# Reviewing a nanobody against the helix and strand edge of LAMTOR5

This site asks a binder to combine different kinds of chemistry: pairing with the backbone of a β-strand, covering the nonpolar side chains between that strand and a helix, and accommodating an arginine and a glutamate nearby. The target was late endosomal/lysosomal adaptor and MAPK and MTOR activator 5 (LAMTOR5) from Neocallimastigaceae, and the binder was a 117-residue nanobody.

Target sequence: MENQFENTIQKYSSMEDVKGILVTDNNGLCLGCKGTINSNKAAYVSSLVNRAQSISLDNSKPTISIETDNTNFLISSENEIMVALAKQKMNN

Starting nanobody: QVQLQESGGGLVQPGGSLRLSCAASGSTSGIEDMGWYRQAPGKQRELVAAILGSRIRVYADSVKGRFTISRDNAKNTVYLQMNSLKPEDTAVYYCTAMHKGSSERYWGQGTQVTVSS

Predicted complex (target, then binder):
């Protein structure tokens, strides 16, 4: 479990527009975070994924996009972890 | 109590684009979530995209990066912009809506999208 956070961080850390990363398990336990997302968002991310899965009619895991004034959040899941990325919005 | 009317379907070549619209009428006050599902012949109906509340957008993996959902709350209308269409996107596309806190989902009649050379 702990190595999944490190592997995920390595995968996304080179992306220029990513300003924050949060990794959580299916139960809302924060596995780790970096940057502009802090660990107290883990339960919220888990609840959003659960709501998105409840509207899915197959085994696929949908991607969630949340647009705010300054930041776009992209949430996806693979296996038993969920990854939330905070990406800088291009509104200059 | 909610009526949903889809439009914008049709025949398009691979790589092309379509924009689907769905207008809600009737008891539209309190509609929280709107979205699109699709069903190809011989397959189960599947989620394509949904907008939950005002800014949470959900996409199936098969369409992310190609499809964009948006909503005009003043018109009670949801849109699906479909770009880079593939033959695998061929299906009847159904609009759906739910009231806040409701477990009951309303469905439209569907609009055919066909992606073929």
């Amino acid at each position: 479990m702990e190595n999944q956070f490190e592997n995920t961080i390595q995968k996304y850390s080179s992306m220029e527009d990513v300003k924050g990363i949060l990794v959580t398990d299916n139960n809302g336990l924060c596995l780790g975070c970096k940057g502009t997302i802090n660990s107290n968002k883990a339960a919220y991310v888990s609840s959003l994924v659960n709501r998105a899965q409840s509207i899915s009619l197959d085994n696929s895991k949908p991607t969630i996009s949340i647009e705010t004034d300054n930041t776009n959040f992209l949430i996806s899941s693979e296996n038993e972890i969920m990854v939330a990325l905070a990406k800088q919005k291009m509104n200059n | 109590q909610v009526q949903l009317q889809e439009s914008g379907g049709g025949l398009v070549q691979p790589g092309g684009s379509l924009r689907l619209s769905c207008a809600a009428s009737g008891s539209t006050s309190g509609i929280e979530d709107m979205g699109w599902y699709r069903q190809a012949p011989g397959k189960q109906r599947e989620l394509v995209a949904a907008i939950l509340g005002s800014r949470i957008r959900v996409y199936a993996d098969s369409v992310k990066g190609r499809f964009t959902i948006s909503r005009d709350n003043a018109k009670n209308t949801v849109y699906l912009q479909m770009n880079s269409l593939k033959p695998e996107d061929t299906a009847v596309y159904y609009c759906t809506a739910m009231h806040k806190g409701s477990s009951e989902r309303y469905w439209g009649q569907g609009t055919q999208v066909t992606v073929s050379s």

All structures and binding outcomes here were computed, and none was measured. Numbering runs sequentially along each chain, without an antibody scheme.

At the start, the binder's CDR2 lay along the target strand, with Arg57 and Tyr59 forming backbone hydrogen bonds to target Ser65 and Thr63. Framework residues Tyr37 and Leu47 met target Ile55 and the loop after it. Salt bridges joined binder Asp33 to target Arg51, and binder Arg57 to target Glu67.

## Tyr59 to Val

Binder Tyr59, in CDR2, shared a backbone hydrogen bond with target Thr63. The bottom line on replacing it with Val was poorer predicted binding. The variant could not be placed reliably on the target, so contacts offered no explanation.

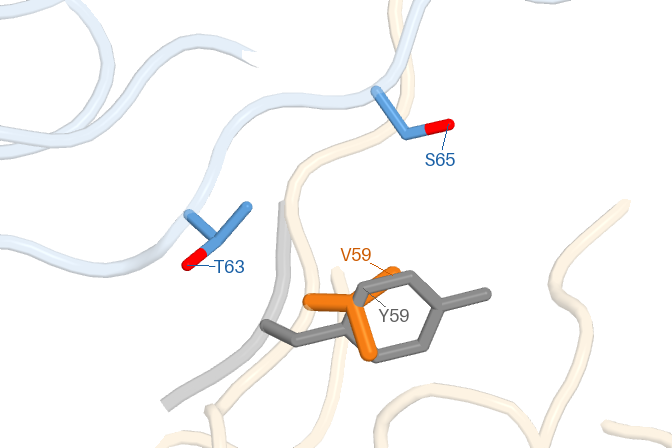
Tyr59 to Val near target Thr63 and Ser65, with the old side chain gray, the new one orange and target residues blue. These views use one predicted model apiece and draw its polar contacts as dashes; the description keeps to bonds found in a majority of the models.

## Val58 to Leu

Val58, also in CDR2, rested against target Ala52 and Pro62. Binding after its replacement with Leu was predicted to be stronger, and this variant became the running best. Leucine kept both contacts and added target Ile64, while binder Leu52 gained contact with target Ile55. The longer nonpolar side chain probably filled the space between helix and strand more fully.

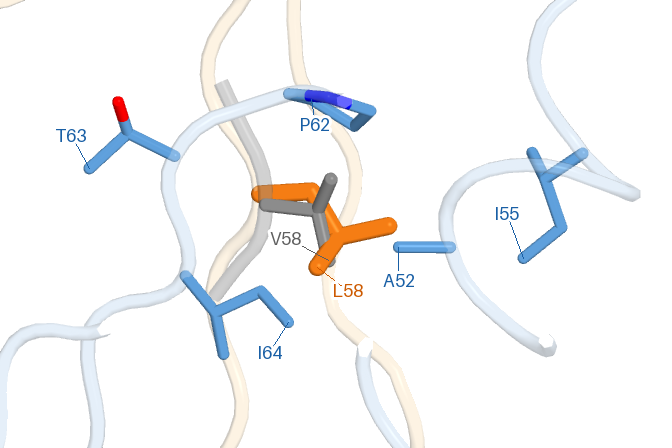
Val58 to Leu, with target Ala52, Ile55, Pro62 and Ile64.

## Tyr59 to Asp

Aspartate replaced Tyr59, the backbone partner of target Thr63. Per the model, binding moved downward relative to the running best. The hydrogen bond survived, but binder Arg45 lost contact with target Leu57. Tyrosine may therefore have helped to seat the binder in a way that its backbone alone could not.

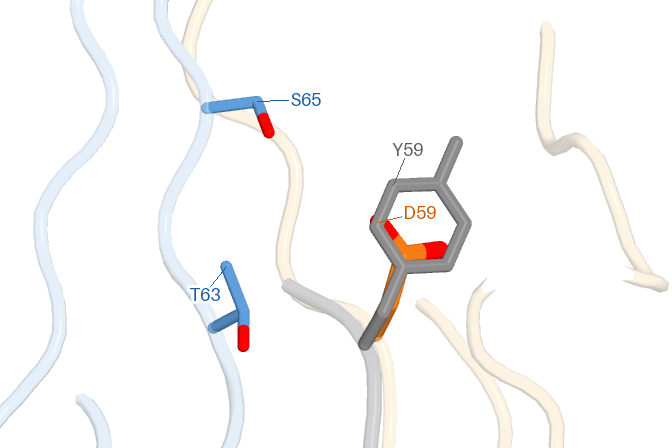
Tyr59 to Asp, with target Thr63 and Ser65.

## Ile56 to Lys

Ile56 in CDR2 lightly brushed target Tyr44, Leu48, Ile64, Ser65 and Ile66. With Lys there, predicted affinity was greatly diminished versus the running best. No dependable complex emerged, plausibly because these largely nonpolar surroundings offered little to compensate a charge for lost water.

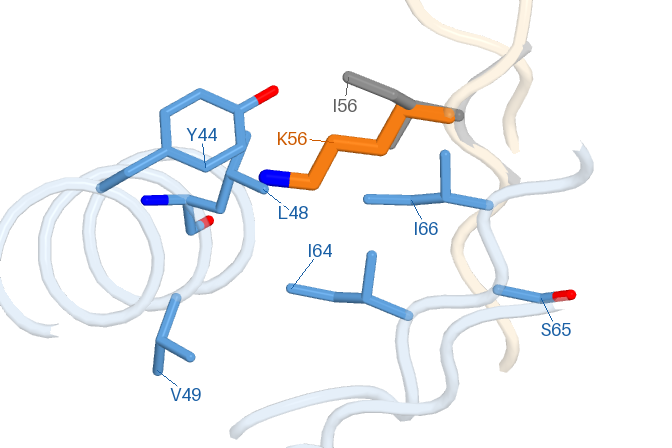
Ile56 to Lys, laid onto the earlier pose near target Tyr44, Leu48, Ile64 and Ile66.

## Arg55 to Leu

Binder Arg55, in CDR2, made only glancing contact with target Ser65 through Thr68. The Leu variant was modelled as a far worse binder than the running best, and its placement was uncertain. Losing a positive charge near target Glu67 may have mattered, although such faint contacts did not explain the size of the drop.

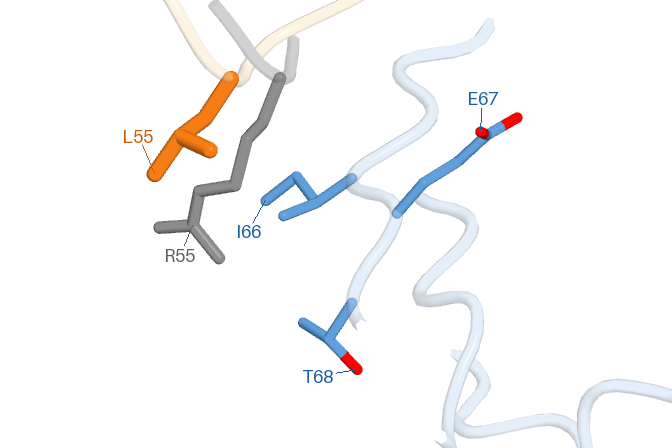
Arg55 to Leu, with target Ile66, Glu67 and Thr68.

## Leu58 to Asn

Binder Leu58 sat against target Ala52, Pro62 and Ile64. The verdict on Asn was much poorer predicted binding, with no trustworthy bound arrangement. Asparagine is close to leucine in shape, which suggested that its polar amide was the mismatch with this nonpolar patch.

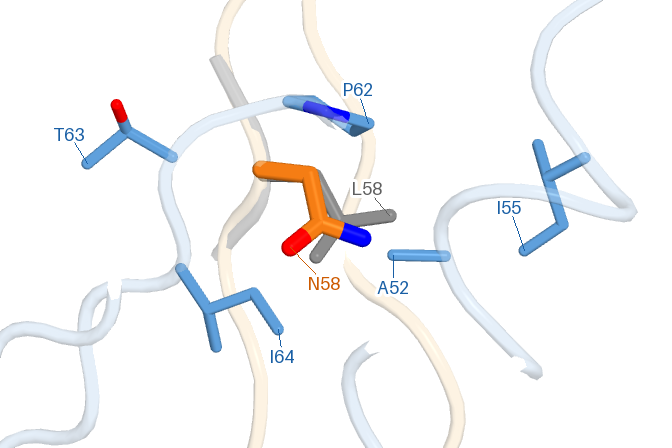
Leu58 to Asn, laid onto the earlier pose near target Ala52, Pro62 and Ile64.

## Glu32 to Asp

Glu32 in CDR1 only grazed target Arg51. After replacement with Asp, computed binding was stronger, and Asp32 joined Leu58 in the running best. The new residue formed a salt bridge with that arginine. Since the charge was unchanged, the shorter side chain probably held its carboxylate in a better position.

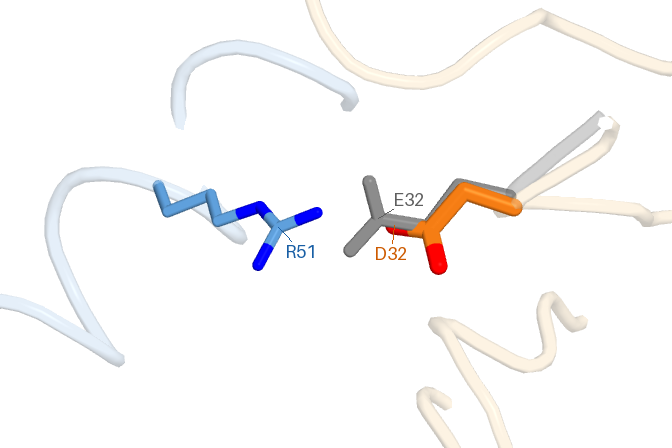
Glu32 to Asp, with target Arg51.

## Ile56 to Thr

Threonine replaced binder Ile56, which now leaned on target Ile66. In the model, binding fell far below that of the running best, and the binder had no reliable position. Threonine retains isoleucine's branching but is smaller and carries a hydroxyl. Taken with the lysine result, this pointed to a need for nonpolar bulk.

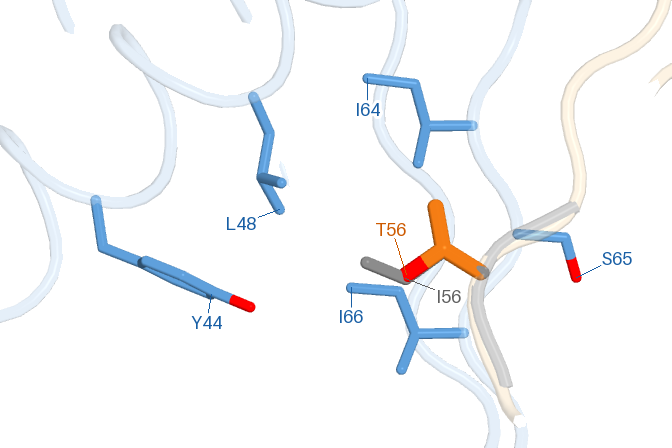
Ile56 to Thr, laid onto the earlier pose near target Tyr44, Leu48, Ile64 and Ile66.

## Asp33 to Glu and Leu58 to Asp

Asp33 in CDR1 formed a salt bridge with target Arg51, while binder Leu58 contacted target Ala52 and Ile64. With Glu33 and Asp58 together, expected affinity was sharply diminished, and no credible complex was obtained. A carboxylate in the nonpolar patch was a plausible cause, given the Asn58 result, but the two replacements were not separated.

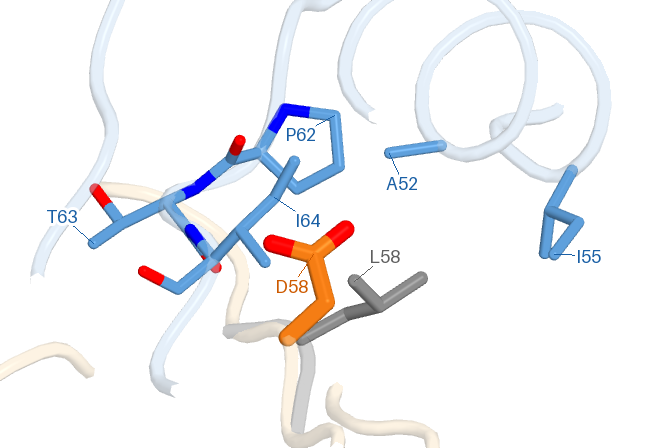
Leu58 to Asp, laid onto the earlier pose near target Ala52, Pro62 and Ile64.

## Met98 to Arg

Met98 in CDR3 had no lasting contact with the target. The Arg variant was predicted to be a worse binder than the running best. Arg98 found no steady partner either, and the salt bridge from binder Asp33 to target Arg51 disappeared, suggesting an indirect effect.

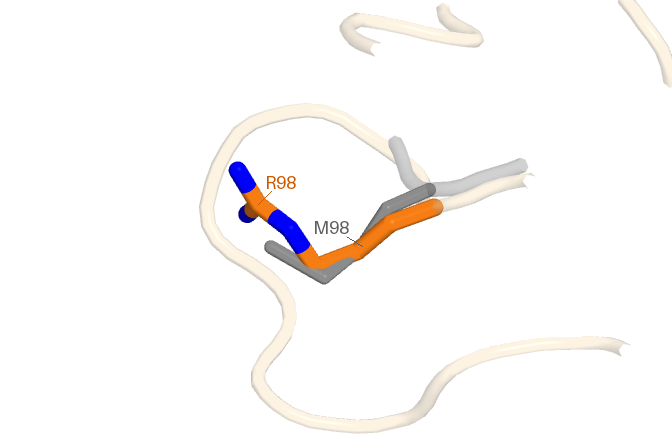
Met98 to Arg, with no target residue close enough to draw.

## Leu58 to Ile

Binder Leu58, lying against target Ala52 and Ile64, was exchanged for its isomer Ile. The bottom line was poorer modelled binding. Isoleucine touched target Ala52 and Pro62 but lost Ile64, and binder Leu52 parted from target Ile55. This resembled the original valine's contacts, so branching next to the backbone seemed to fit less well than leucine's more distant fork.

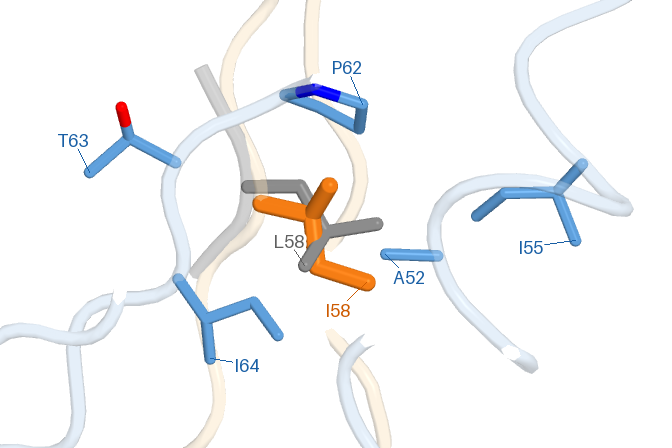
Leu58 to Ile, with target Ala52, Ile55, Pro62 and Ile64.

## Met98 to Arg and Arg105 to Pro

In CDR3, Arg replaced Met98, which lacked a steady target contact, and Pro replaced Arg105, which skimmed target Ile55. Binding afterward was predicted to be stronger, and both replacements entered the running best. Neither new residue engaged the target consistently, and binder Asp33 again lost its bridge to target Arg51, so contacts did not explain the gain.

Arg98 alone had been unfavorable in the same background, which implicated Pro105, either by itself or in partnership with Arg98. Proline may have restrained the loop, or removing Arg105 may have offset the added charge.

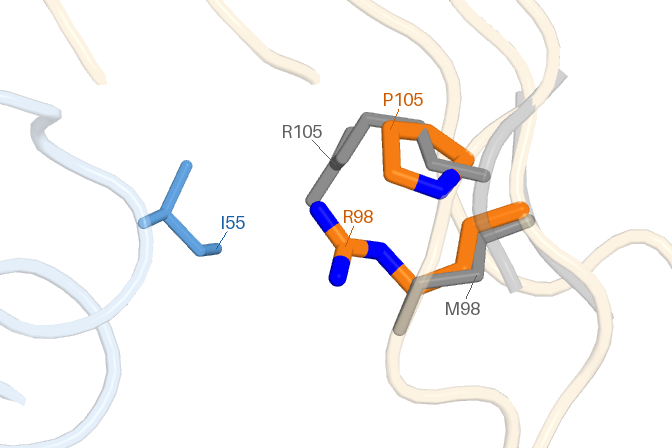
Met98 to Arg and Arg105 to Pro, with target Ile55.

## Glu104 to Asp

Glu104, a CDR3 residue without a regular target partner, was shortened to Asp. Per the model, binding moved neither up nor down appreciably, and the running best stood. Asp104 remained unengaged, and binder Asp33 regained its bridge to target Arg51 without evident benefit.

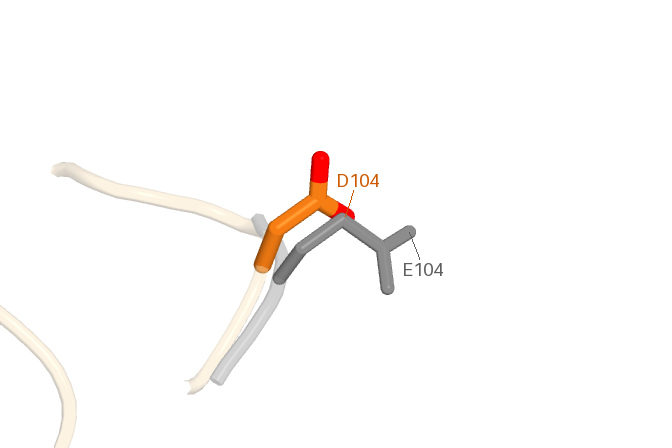
Glu104 to Asp, with no target residue within drawing range.

## Asp32 to Tyr and Tyr59 to Gln

Binder Asp32 paired with target Arg51, and binder Tyr59 bonded to the backbone of target Thr63. With Tyr32 and Gln59, computed affinity was greatly diminished versus the running best. The salt bridge vanished, and although Gln59 kept the backbone bond, binder Lys64 lost its hydrogen bond and packing with target Thr63. Either replacement could have contributed, as earlier results favored both Asp32 and Tyr59.

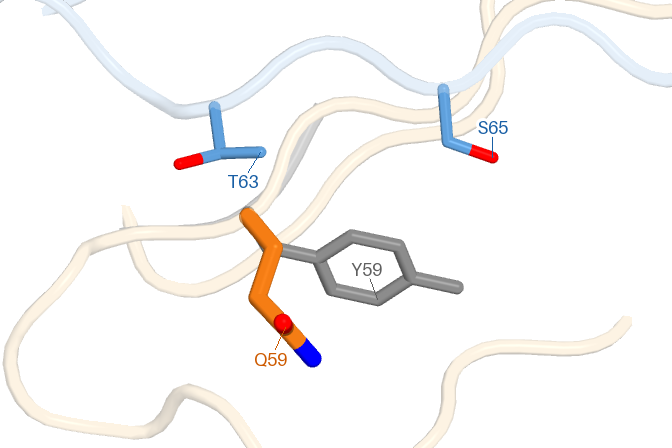
Tyr59 to Gln, with target Thr63 and Ser65.

## Lys100 to Arg and Ser103 to Arg

Neither Lys100 nor Ser103 in CDR3 held a persistent target contact. The variant with Arg at both was modelled as about as good a binder as the running best and was not carried forward. Neither arginine settled against the target, which probably explained the indifference.

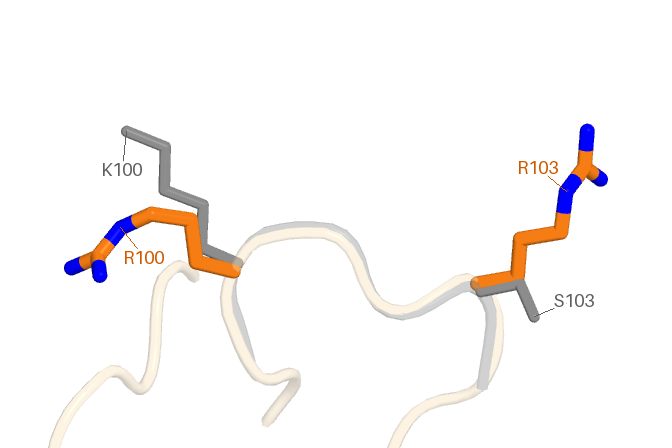
Lys100 to Arg and Ser103 to Arg, with no target residue near enough to show.

## Ser103 to Arg

Binder Ser103, with no stable target contact, was also replaced by Arg alone. The verdict was essentially unaffected predicted binding, and serine stayed. Arg103 found no partner on the target, while the bridge from binder Asp33 to target Arg51 returned, again without apparent advantage.

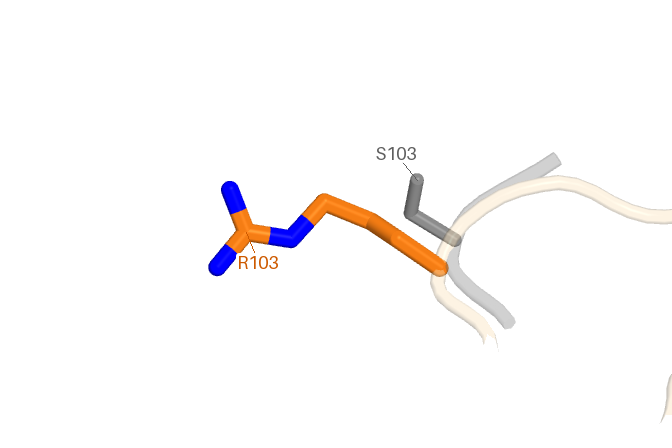
Ser103 to Arg, with no target residue close enough to draw.

## His99 to Tyr

His99 in CDR3 made no sustained contact with the target. Binding after replacement with Tyr was expected to be about the same, and histidine was retained. The larger ring also failed to engage the target, consistent with a position outside the interface.

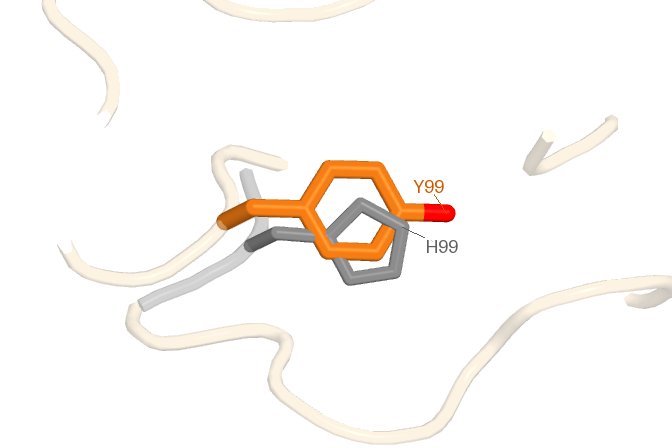
His99 to Tyr, with no target residue within drawing range.

## Leu52 to Tyr

Tyrosine replaced Leu52 in CDR2, which lay against Arg51 and Ile55 on the target helix. Modelled binding moved steeply downward from the running best. The variant could not be positioned with confidence, perhaps because the rigid ring and its hydroxyl did not fit where leucine had.

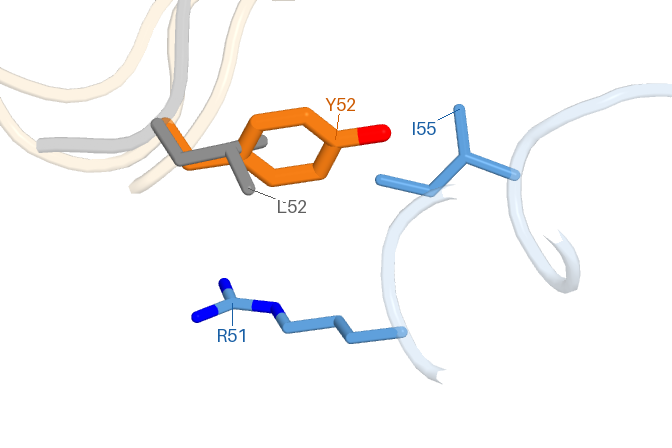
Leu52 to Tyr, laid onto the earlier pose near target Arg51 and Ile55.

## The resulting design and what the target wants

The overall best carried Glu32 to Asp, Val58 to Leu, Met98 to Arg and Arg105 to Pro. It was predicted to bind far better than the starting nanobody, with moderate confidence in the modelled interface.

Final sequence: QVQLQESGGGLVQPGGSLRLSCAASGSTSGIDDMGWYRQAPGKQRELVAAILGSRIRLYADSVKGRFTISRDNAKNTVYLQMNSLKPEDTAVYYCTARHKGSSEPYWGQGTQVTVSS

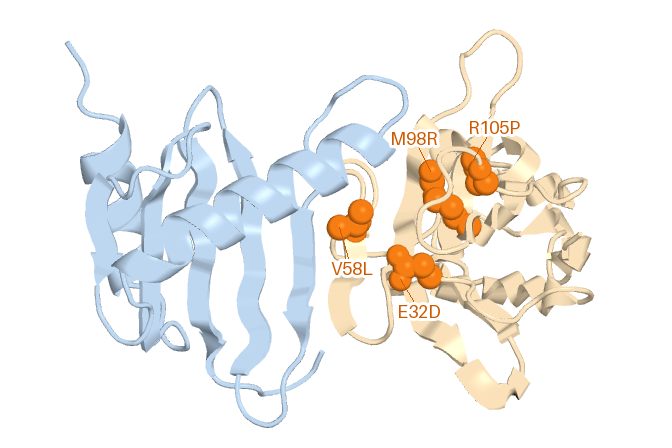
The whole final complex, with the target pale blue, the binder pale orange and side chains that differ from the start as orange spheres.

The predictions favored a CDR2 paired with the target strand, with the backbones of binder Arg55, Arg57 and Tyr59 bonded to target Glu67, Ser65 and Thr63, and Arg57 also forming a salt bridge with Glu67. Framework Tyr37, Arg45 and Leu47 covered the end of the target helix and the following loop, while binder Asp61 and Lys64 bonded to target Thr63. Arg57 and these framework residues were never varied.

Nonpolar side chains of the appropriate shape were favored at the center: binder Leu52 against target Arg51 and Ile55, Ile56 against target Leu48 and Ile66, and Leu58 against target Ala52, Pro62 and Ile64. A short acid at binder position 32 suited target Arg51, after which a second bridge from Asp33 appeared dispensable. In CDR3, Arg98 was favored only alongside Pro105, and the other replacements made little difference.

On the binder, the predictions argued against polar or charged residues at 56 and 58, branching near the backbone at 58, and a bulky aromatic at 52. They also favored keeping Arg55 and Tyr59, even though their hydrogen bonds to the target ran through the backbone.